The target is a protein adenylyltransferase, or possibly one domain of it. The site is a largely helical surface with an adjoining loop, where acidic side chains lie among aromatic, aliphatic and basic ones.

Target sequence: MVENSPVAPSRDTIQFMAILRQNLPEISRKYKVSYLGIFGSYVRGEQGPESDLDILVEFEEAPGFFEYIQLEDYLSEILGVKVDLVMKSALKPAIGKHILEEVVAV

Starting antibody Fv: VH: QVQLVQSGAEVKKPGASVKVSCKAFGYTFLIQNFHWVRQAPGQGLEWVGWIKPSSGETNYAQKFQGRVTMTRDTSISTAYMELSRLRSDDTAVYYCARFSAVLLALDIWGQGTMVTVSS VL: DIQMTQSPSSVSASVGDRVTIACRASESIGDYLNWYQQRPGKAPQLLIYAASTLQSGVPSRFSGSGSGTDFTLTINSLQPEDFATYYCQQMSNMPITFGGGTKLEIK

Co-folded model of the target and the binder:
Amino acid sequence: MVENSPVAPSRDTIQFMAILRQNLPEISRKYKVSYLGIFGSYVRGEQGPESDLDILVEFEEAPGFFEYIQLEDYLSEILGVKVDLVMKSALKPAIGKHILEEVVAV
Amino acid sequence: QVQLVQSGAEVKKPGASVKVSCKAFGYTFLIQNFHWVRQAPGQGLEWVGWIKPSSGETNYAQKFQGRVTMTRDTSISTAYMELSRLRSDDTAVYYCARFSAVLLALDIWGQGTMVTVSS
Amino acid sequence: DIQMTQSPSSVSASVGDRVTIACRASESIGDYLNWYQQRPGKAPQLLIYAASTLQSGVPSRFSGSGSGTDFTLTINSLQPEDFATYYCQQMSNMPITFGGGTKLEIK
Repeated sequence: MVENSPVAPSRDTIQFMAILRQNLPEISRKYKVSYLGIFGSYVRGEQGPESDLDILVEFEEAPGFFEYIQLEDYLSEILGVKVDLVMKSALKPAIGKHILEEVVAV
Repeated sequence: QVQLVQSGAEVKKPGASVKVSCKAFGYTFLIQNFHWVRQAPGQGLEWVGWIKPSSGETNYAQKFQGRVTMTRDTSISTAYMELSRLRSDDTAVYYCARFSAVLLALDIWGQGTMVTVSS
Repeated sequence: DIQMTQSPSSVSASVGDRVTIACRASESIGDYLNWYQQRPGKAPQLLIYAASTLQSGVPSRFSGSGSGTDFTLTINSLQPEDFATYYCQQMSNMPITFGGGTKLEIK
């Protein structure tokens, strides 16, 4: 019997992770980011052609509104997909538990 | 080739409204924000605001709050700027420009739309 | 709002000259400073971003320098196509703001 057969990540998810890891030093320095992770439909293999890429973020210092929007736009541009950026601190307990169980750290 | 193509020149009377369009070609419309910048004859550049095409979220310069509305139609890759209660000092060329979050700059500009407000 | 002050407002120069244009911000903007070129009757075009990085396709005779509040655009060995108006623009904070422009005219 196979006790744990992990679902292989999609080609898109592998590509997104590679791009994020390549850019992580600049993202961390420029936007004061301490954590990035992918979650949602791309991690679950449920994405469609119009799916947003859900990214979980933590900051070393709370960003201003402008800085947060700039980071979301930056990620969308380098990944070539609409990014929905979510702060870990903004998660509600019930939804946050589900997200934290599936998130794949960059 | 990436380009932004704007609607044609407009002549309006004071108190009227104008709606300028900006159609995007050669890239994925939803990914990058659009800015609107105007230039009165013989004057410099003045920022009007931006729209995020994926959500419709906007941010307007305080000077234009209450008079400007920015929208988009994602099915035809087109952004719009509507300016109401026009007055003579709204006479300008109105540009749309694509924002690059990688460059932190306006990297592609439309050709401009002349809006003339005269009685 | 961050005010951007350009000087001079206009300059006359000959082909082959070296021209320097200054831009000053009312508060520190780091290196979030862009330069645009606007030829007569045309839309602005991005020339330099991040204070000193040339946009793709921009000739090497253009250079930008500075950080914080004081920035310079330099054109070495001026060419006929360089006669235009140049704008600096800060992207450090909203609202984005432009300098008043520097018109470069043929002498």

All structures and changes in binding described here are computed predictions, not laboratory measurements. Numbering is sequential along each chain and does not follow an antibody scheme. Binder residues are labelled heavy or light, and all others belong to the target. Each variant is made from, and compared with, the best design so far, called the parent.

The first variant carries heavy Q32Y in CDR-H1, where the glutamine lies against target Glu77. The modelled interaction gets stronger, and the edit is kept. Tyrosine meets the same residue, so the gain may come from the broader surface that its ring offers to the glutamate side chain.

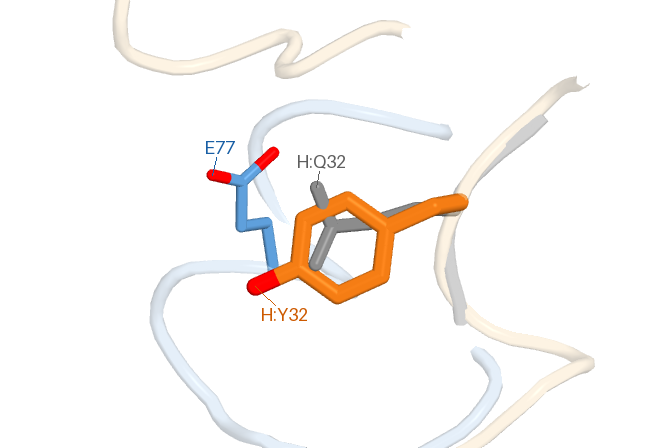
Heavy Q32Y beside target Glu77, with the old side chain in gray, the new one in orange and the target in blue. The close-ups each come from a single predicted structure, whose polar contacts are dashed; some don't hold up in repeat predictions, and the text doesn't count them.

Heavy A101R replaces a CDR-H3 alanine that rests on Asp73 and Tyr74 and hydrogen-bonds to Glu77 through its backbone. The modelled interaction becomes far weaker, and the parent stands. No reliable pose is predicted. Although arginine complements the nearby acids in charge, it probably cannot fit where the loop runs so close to the helix.

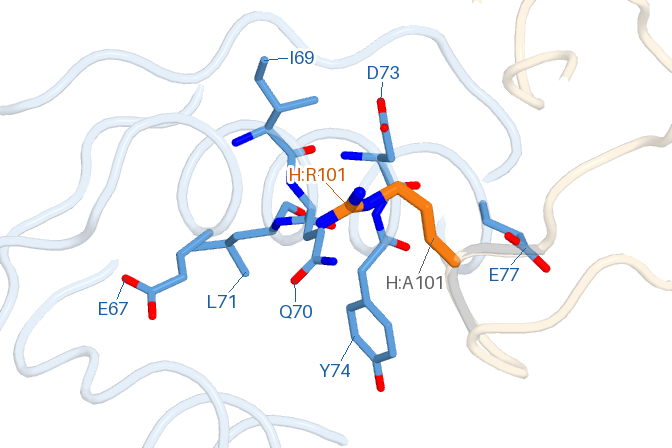
Heavy A101R overlaid on the parent's pose, among target residues including Gln70, Asp73, Tyr74 and Glu77.

Heavy A101K puts lysine in place of the same alanine, next to Asp73, Tyr74 and Glu77. Predicted binding is much weaker, so alanine stays. The antibody cannot be placed with confidence, which suggests that even a slimmer, flexible cation needs more room than is available.

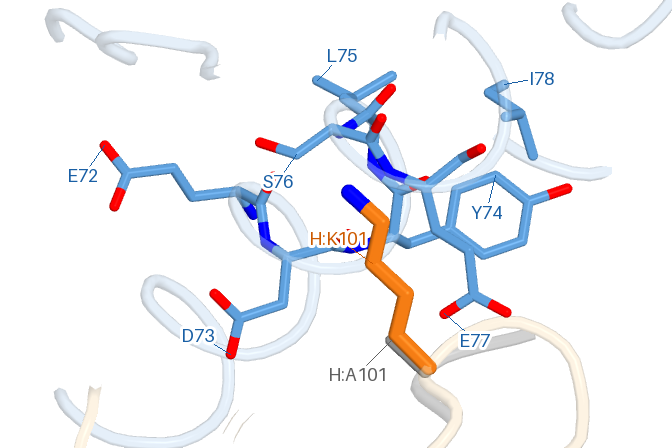
Heavy A101K overlaid on the parent's pose, with target residues Glu72 through Ile78.

With heavy A101H, an imidazole ring is added to the side chain facing Asp73 and Tyr74. This greatly weakens the modelled interaction and is not retained. The pose is again uncertain. Histidine is shorter and mostly neutral, so bulk is a likelier common cause than charge.

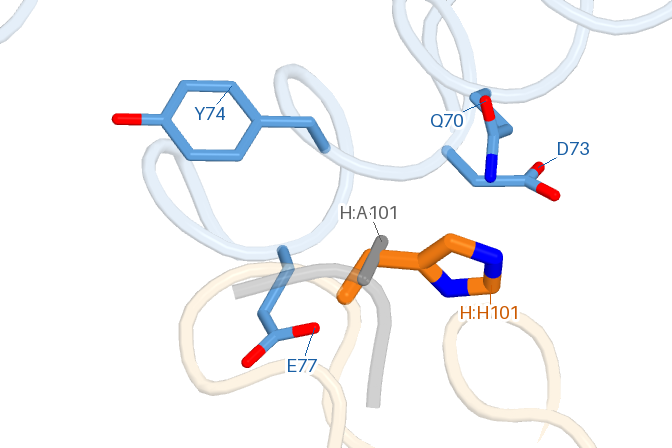
Heavy A101H with target Gln70, Asp73, Tyr74 and Glu77.

Heavy N33I changes a CDR-H1 asparagine that hydrogen-bonds to Asp73. The modelled interaction is far weaker, and the edit is dropped. There is no dependable structure to inspect, but an isoleucine side chain cannot donate that bond and might leave the carboxylate facing a nonpolar surface.

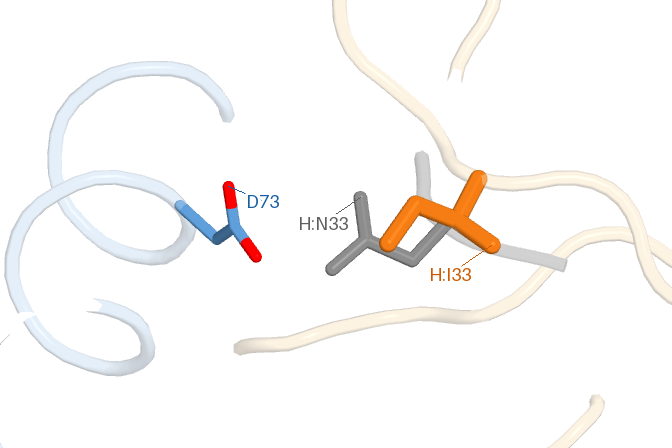
Heavy N33I with target Asp73.

The next variant combines heavy F34I in CDR-H1 with light Y32E in CDR-L1. The phenylalanine has no consistent target contact, and the tyrosine only grazes Lys30. Together the edits strengthen the modelled interaction, and both pass into the parent. Heavy Ile34 remains off the interface, while light Glu32 still only brushes Lys30. Charge attraction or altered support for CDR-H1 could contribute, but the contacts do not explain the gain, and neither edit can be credited alone.

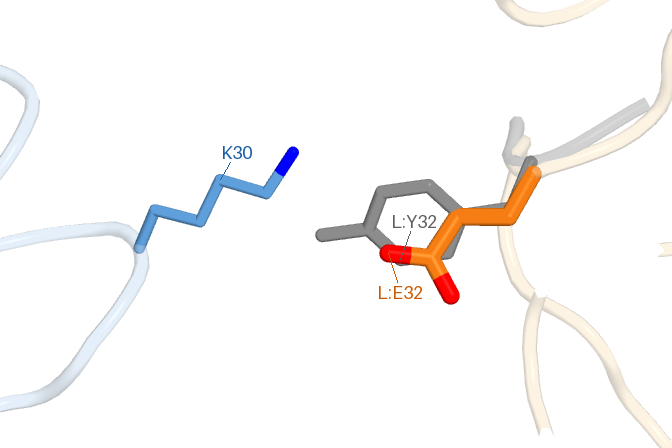
Light Y32E with target Lys30.

Light S92Y enlarges a CDR-L3 serine in marginal contact with Phe66. The modelled interaction is about the same, and serine is retained. The tyrosine finds no steady partner on the target, so having an aromatic neighbour is apparently not enough to produce ring packing.

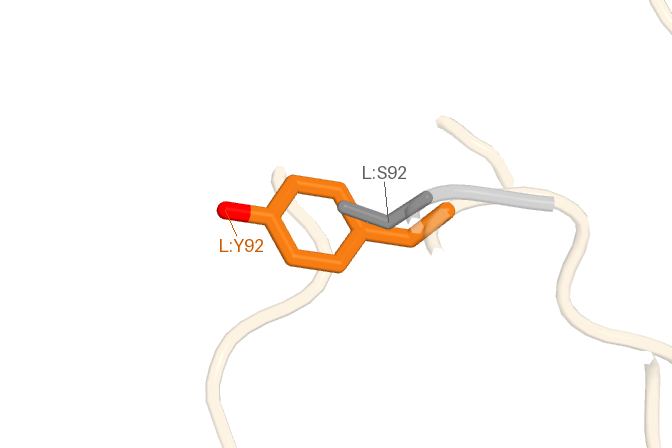
Light S92Y, with no target residue near enough to be drawn.

Heavy I31L and light M91D are made together. The CDR-H1 isoleucine covers Ser76, Glu77, Gly80 and Val81, where helix gives way to loop, and the CDR-L3 methionine just reaches Phe66 and Gln70. Predicted binding holds roughly level, and neither edit is kept. Heavy Leu31 retains only Gly80 and Val81, while light Asp91 hydrogen-bonds to Gln70. A loss and a gain may cancel, or both may matter little.

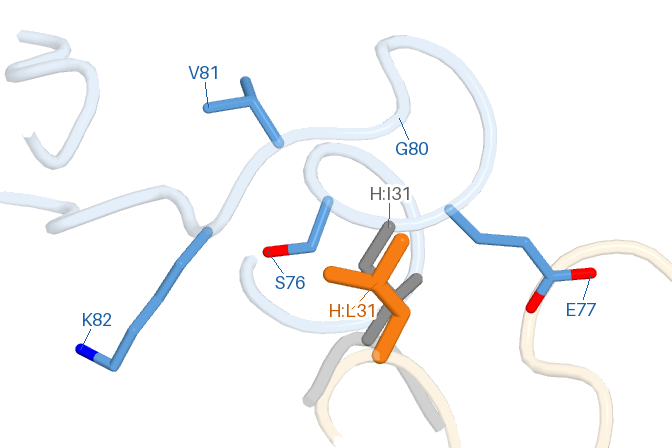
Heavy I31L with target Ser76, Glu77, Gly80, Val81 and Lys82.

Heavy S54A removes the hydroxyl from a CDR-H2 serine lying against Lys82. The modelled interaction hardly changes, and the parent stays as it is. Alanine makes the same contact, suggesting that the hydroxyl contributes little.

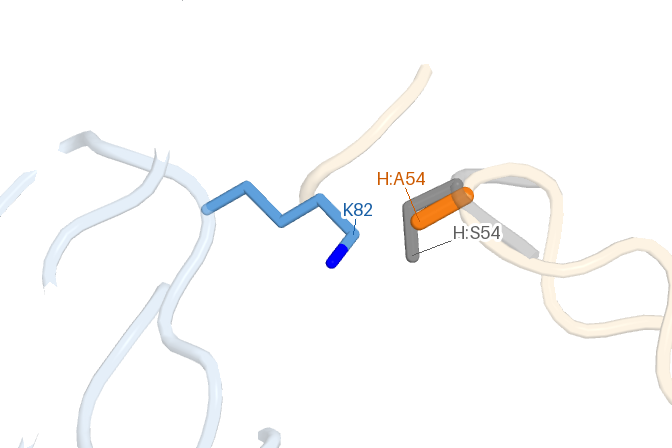
Heavy S54A with target Lys82.

Another variant pairs heavy I31F with heavy L104I. The original isoleucine sits on Ser76, Glu77, Gly80 and Val81, whereas the CDR-H3 leucine skims Lys30 and Gln70. The modelled interaction gets far weaker, and both edits are discarded. Heavy Phe31 loses Ser76 and Glu77, and heavy Ile104 settles against Lys30. Leucine at heavy 31 loses the same contacts in a variant with no net penalty, so that loss is an incomplete explanation. The rigid ring or the new β-branch in CDR-H3 may fit poorly, but their effects cannot be separated.

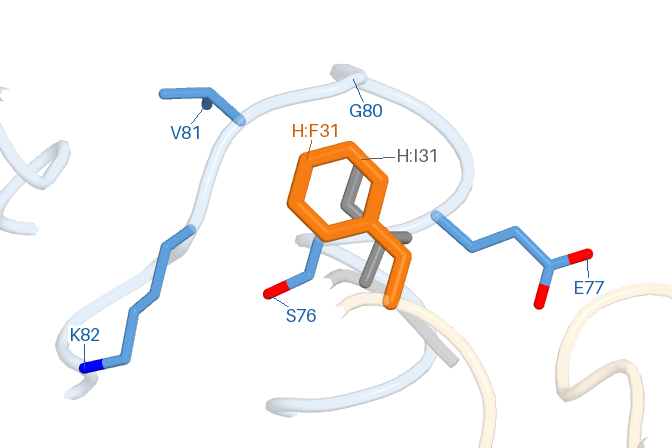
Heavy I31F with target Ser76, Glu77, Gly80, Val81 and Lys82.

Heavy K52H replaces the CDR-H2 lysine that forms salt bridges with Glu72 and Asp73. The result is a weaker modelled interaction, so lysine stays. Histidine hydrogen-bonds to Asp73 but makes no salt bridge, probably because it lacks the reach and full positive charge to engage the acidic pair.

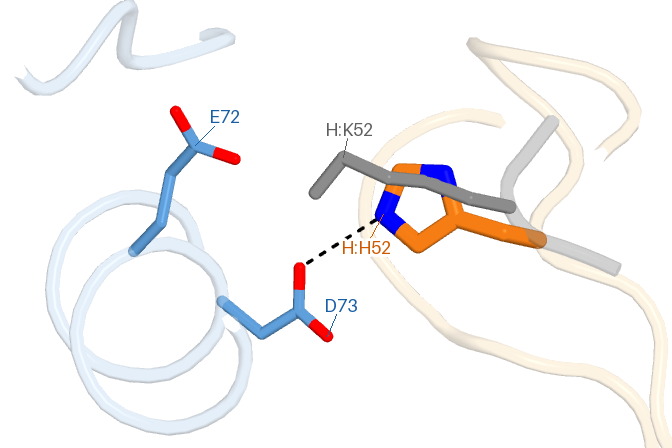
Heavy K52H with target Glu72 and Asp73.

Heavy V102I extends a CDR-H3 valine that contacts Tyr74 and Glu77 and makes a backbone hydrogen bond to the latter. Predicted binding is essentially unchanged, and the parent keeps valine. Isoleucine preserves these contacts and also reaches Ile78. There seems to be room for the extra carbon, but little reward for it.

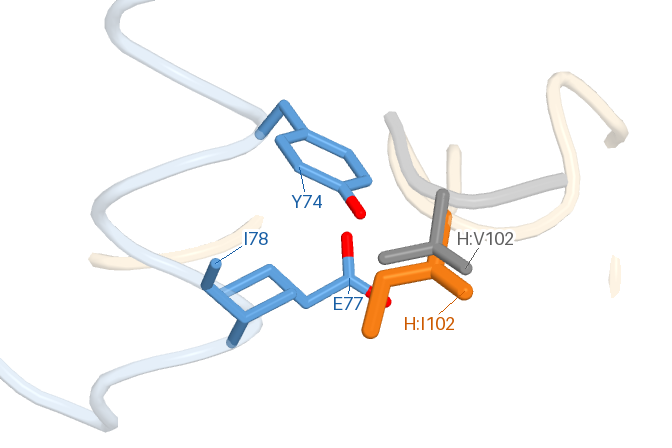
Heavy V102I with target Tyr74, Glu77 and Ile78.

Light P95V alters a CDR-L3 proline that has no persistent contact with the target. The modelled interaction grows stronger, and valine is carried forward. It makes no steady contact either, but light Asn93 now lies against Phe66, and light Met94 gains Ile69 and Gln70. Removing proline's backbone constraint plausibly lets these neighbours settle onto the helix.

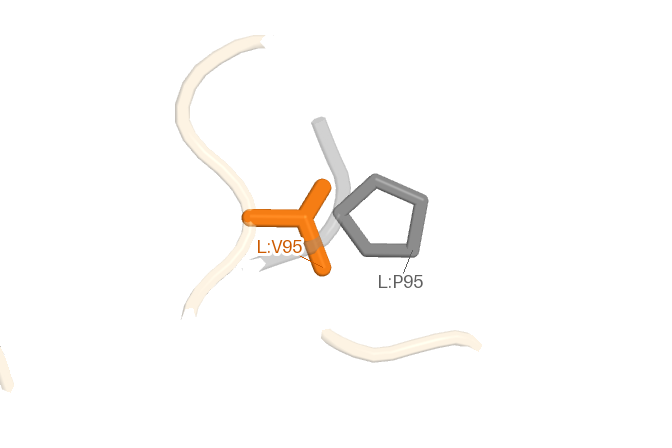
Light P95V, with no target residue close enough to show.

Heavy S100R and heavy L104N both fall in CDR-H3, where the serine hydrogen-bonds to Glu77 and the leucine lightly touches Lys30 and Gln70. The pair leaves the modelled interaction about where it was and is not adopted. Heavy Arg100 lies along Glu77 and forms a salt bridge with it, while heavy Asn104 only grazes Gln70. The bridge may merely substitute for the hydrogen bond, or the second edit may offset a gain.

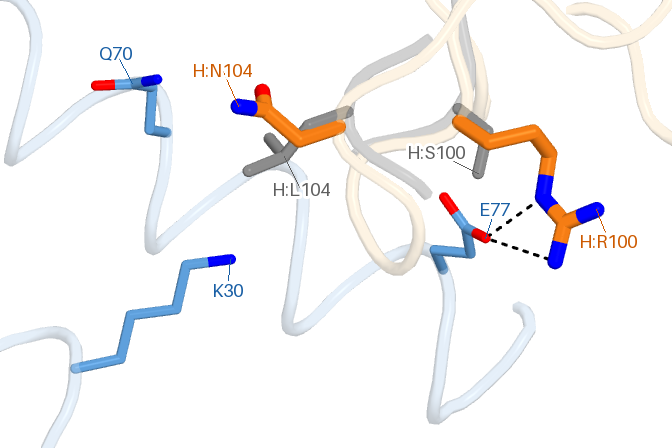
Heavy S100R and heavy L104N with target Lys30, Gln70 and Glu77.

Heavy I31R is combined with heavy A101W, changing the isoleucine on Ser76, Glu77, Gly80 and Val81 and the alanine beside Asp73, Tyr74 and Glu77. The modelled interaction weakens sharply, and the parent is retained. No trustworthy pose emerges. Crowding by tryptophan would agree with the other substitutions at heavy 101, although the arginine may also contribute.

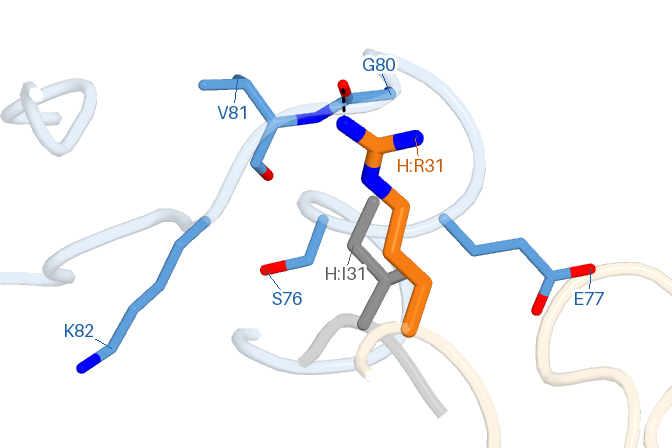
Heavy I31R with target Ser76, Glu77, Gly80, Val81 and Lys82.

Heavy K52N puts a neutral amide in place of the lysine bridging Glu72 and Asp73. Predicted binding gets weaker, and the edit is set aside. The asparagine has no stable target contact, and heavy Asn33 also loses its hydrogen bond to Asp73. As with histidine, reach and charge seem to be missing, and the lysine may additionally help hold the neighbouring bond in place.

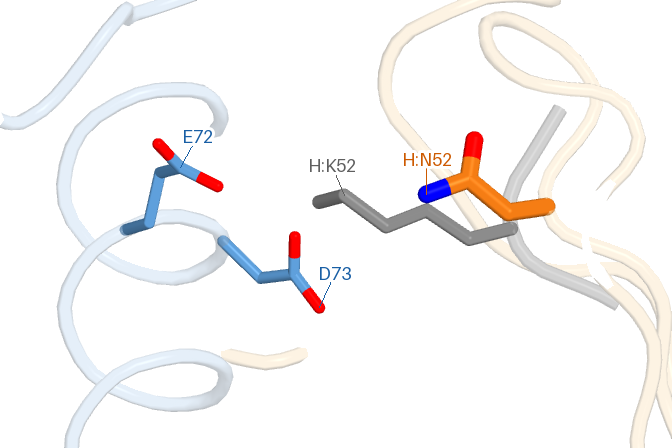
Heavy K52N with target Glu72 and Asp73.

Heavy E57M changes a CDR-H2 glutamate at the fringe of Phe65 and Ile69. The modelled interaction gets stronger, and the edit is kept. Methionine nestles against both residues, and elsewhere light Glu32 forms a salt bridge with Lys30. A flexible nonpolar side chain likely suits this hydrophobic patch better than a carboxylate, which is costly to remove from water.

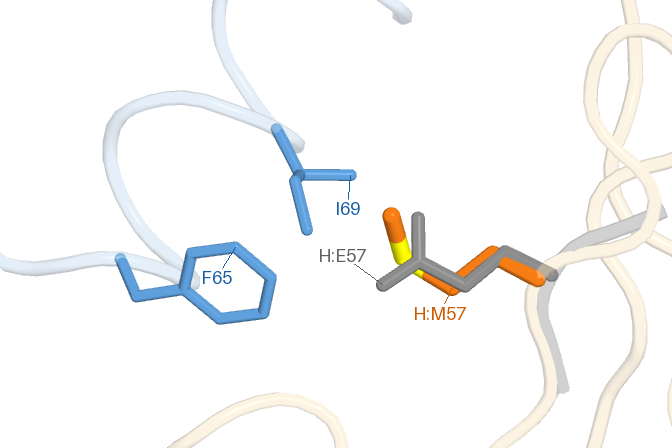
Heavy E57M with target Phe65 and Ile69.

The best design overall carries heavy Q32Y, F34I and E57M with light Y32E and P95V. Its modelled interaction is far stronger than that of the starting Fv, and its interface is predicted with confidence.

Final sequence: VH: QVQLVQSGAEVKKPGASVKVSCKAFGYTFLIYNIHWVRQAPGQGLEWVGWIKPSSGMTNYAQKFQGRVTMTRDTSISTAYMELSRLRSDDTAVYYCARFSAVLLALDIWGQGTMVTVSS VL: DIQMTQSPSSVSASVGDRVTIACRASESIGDELNWYQQRPGKAPQLLIYAASTLQSGVPSRFSGSGSGTDFTLTINSLQPEDFATYYCQQMSNMVITFGGGTKLEIK

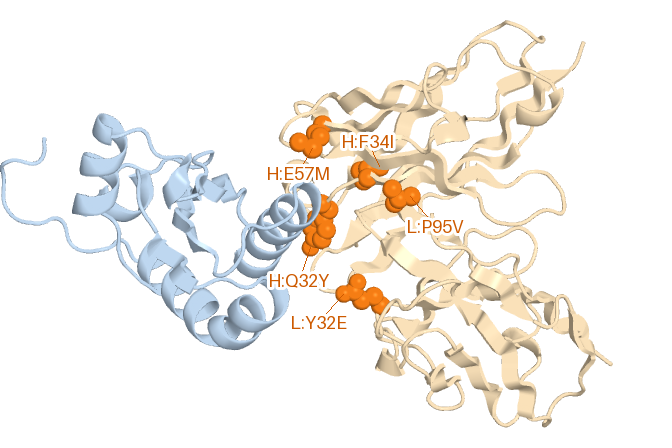
The whole final complex, with the target in pale blue, the binder in pale orange and side chains that differ from the start as orange spheres.

The predictions favor a binder that meets the target's acidic helix with well-placed polar groups and a close fit. Heavy 52 does best with a long, positive lysine spanning Glu72 and Asp73, and heavy 33 with a hydrogen-bond donor for Asp73. Glu77 is held by heavy Ser100 and the backbone of heavy Ala101 and Val102, with tyrosine preferred to glutamine alongside at heavy 32. Heavy Ile31 covers the end of the helix, and no variant replacing it improves on its parent.

At Phe65, Phe66 and Ile69, the predictions favor largely nonpolar packing, supplied by heavy Met57, heavy Trp50 and light Met94, with heavy Asn59 and light Asn93 also against Phe66. Valine at light 95 appears to help indirectly. Light Glu32 complements Lys30, although its separate contribution is untested. Conservative changes at heavy 54 and 102 are tolerated without benefit. The edits to avoid are shorter, neutral residues at heavy 52, a nonpolar residue at heavy 33, and bulky replacements for the alanine at heavy 101, even when their charge complements the target.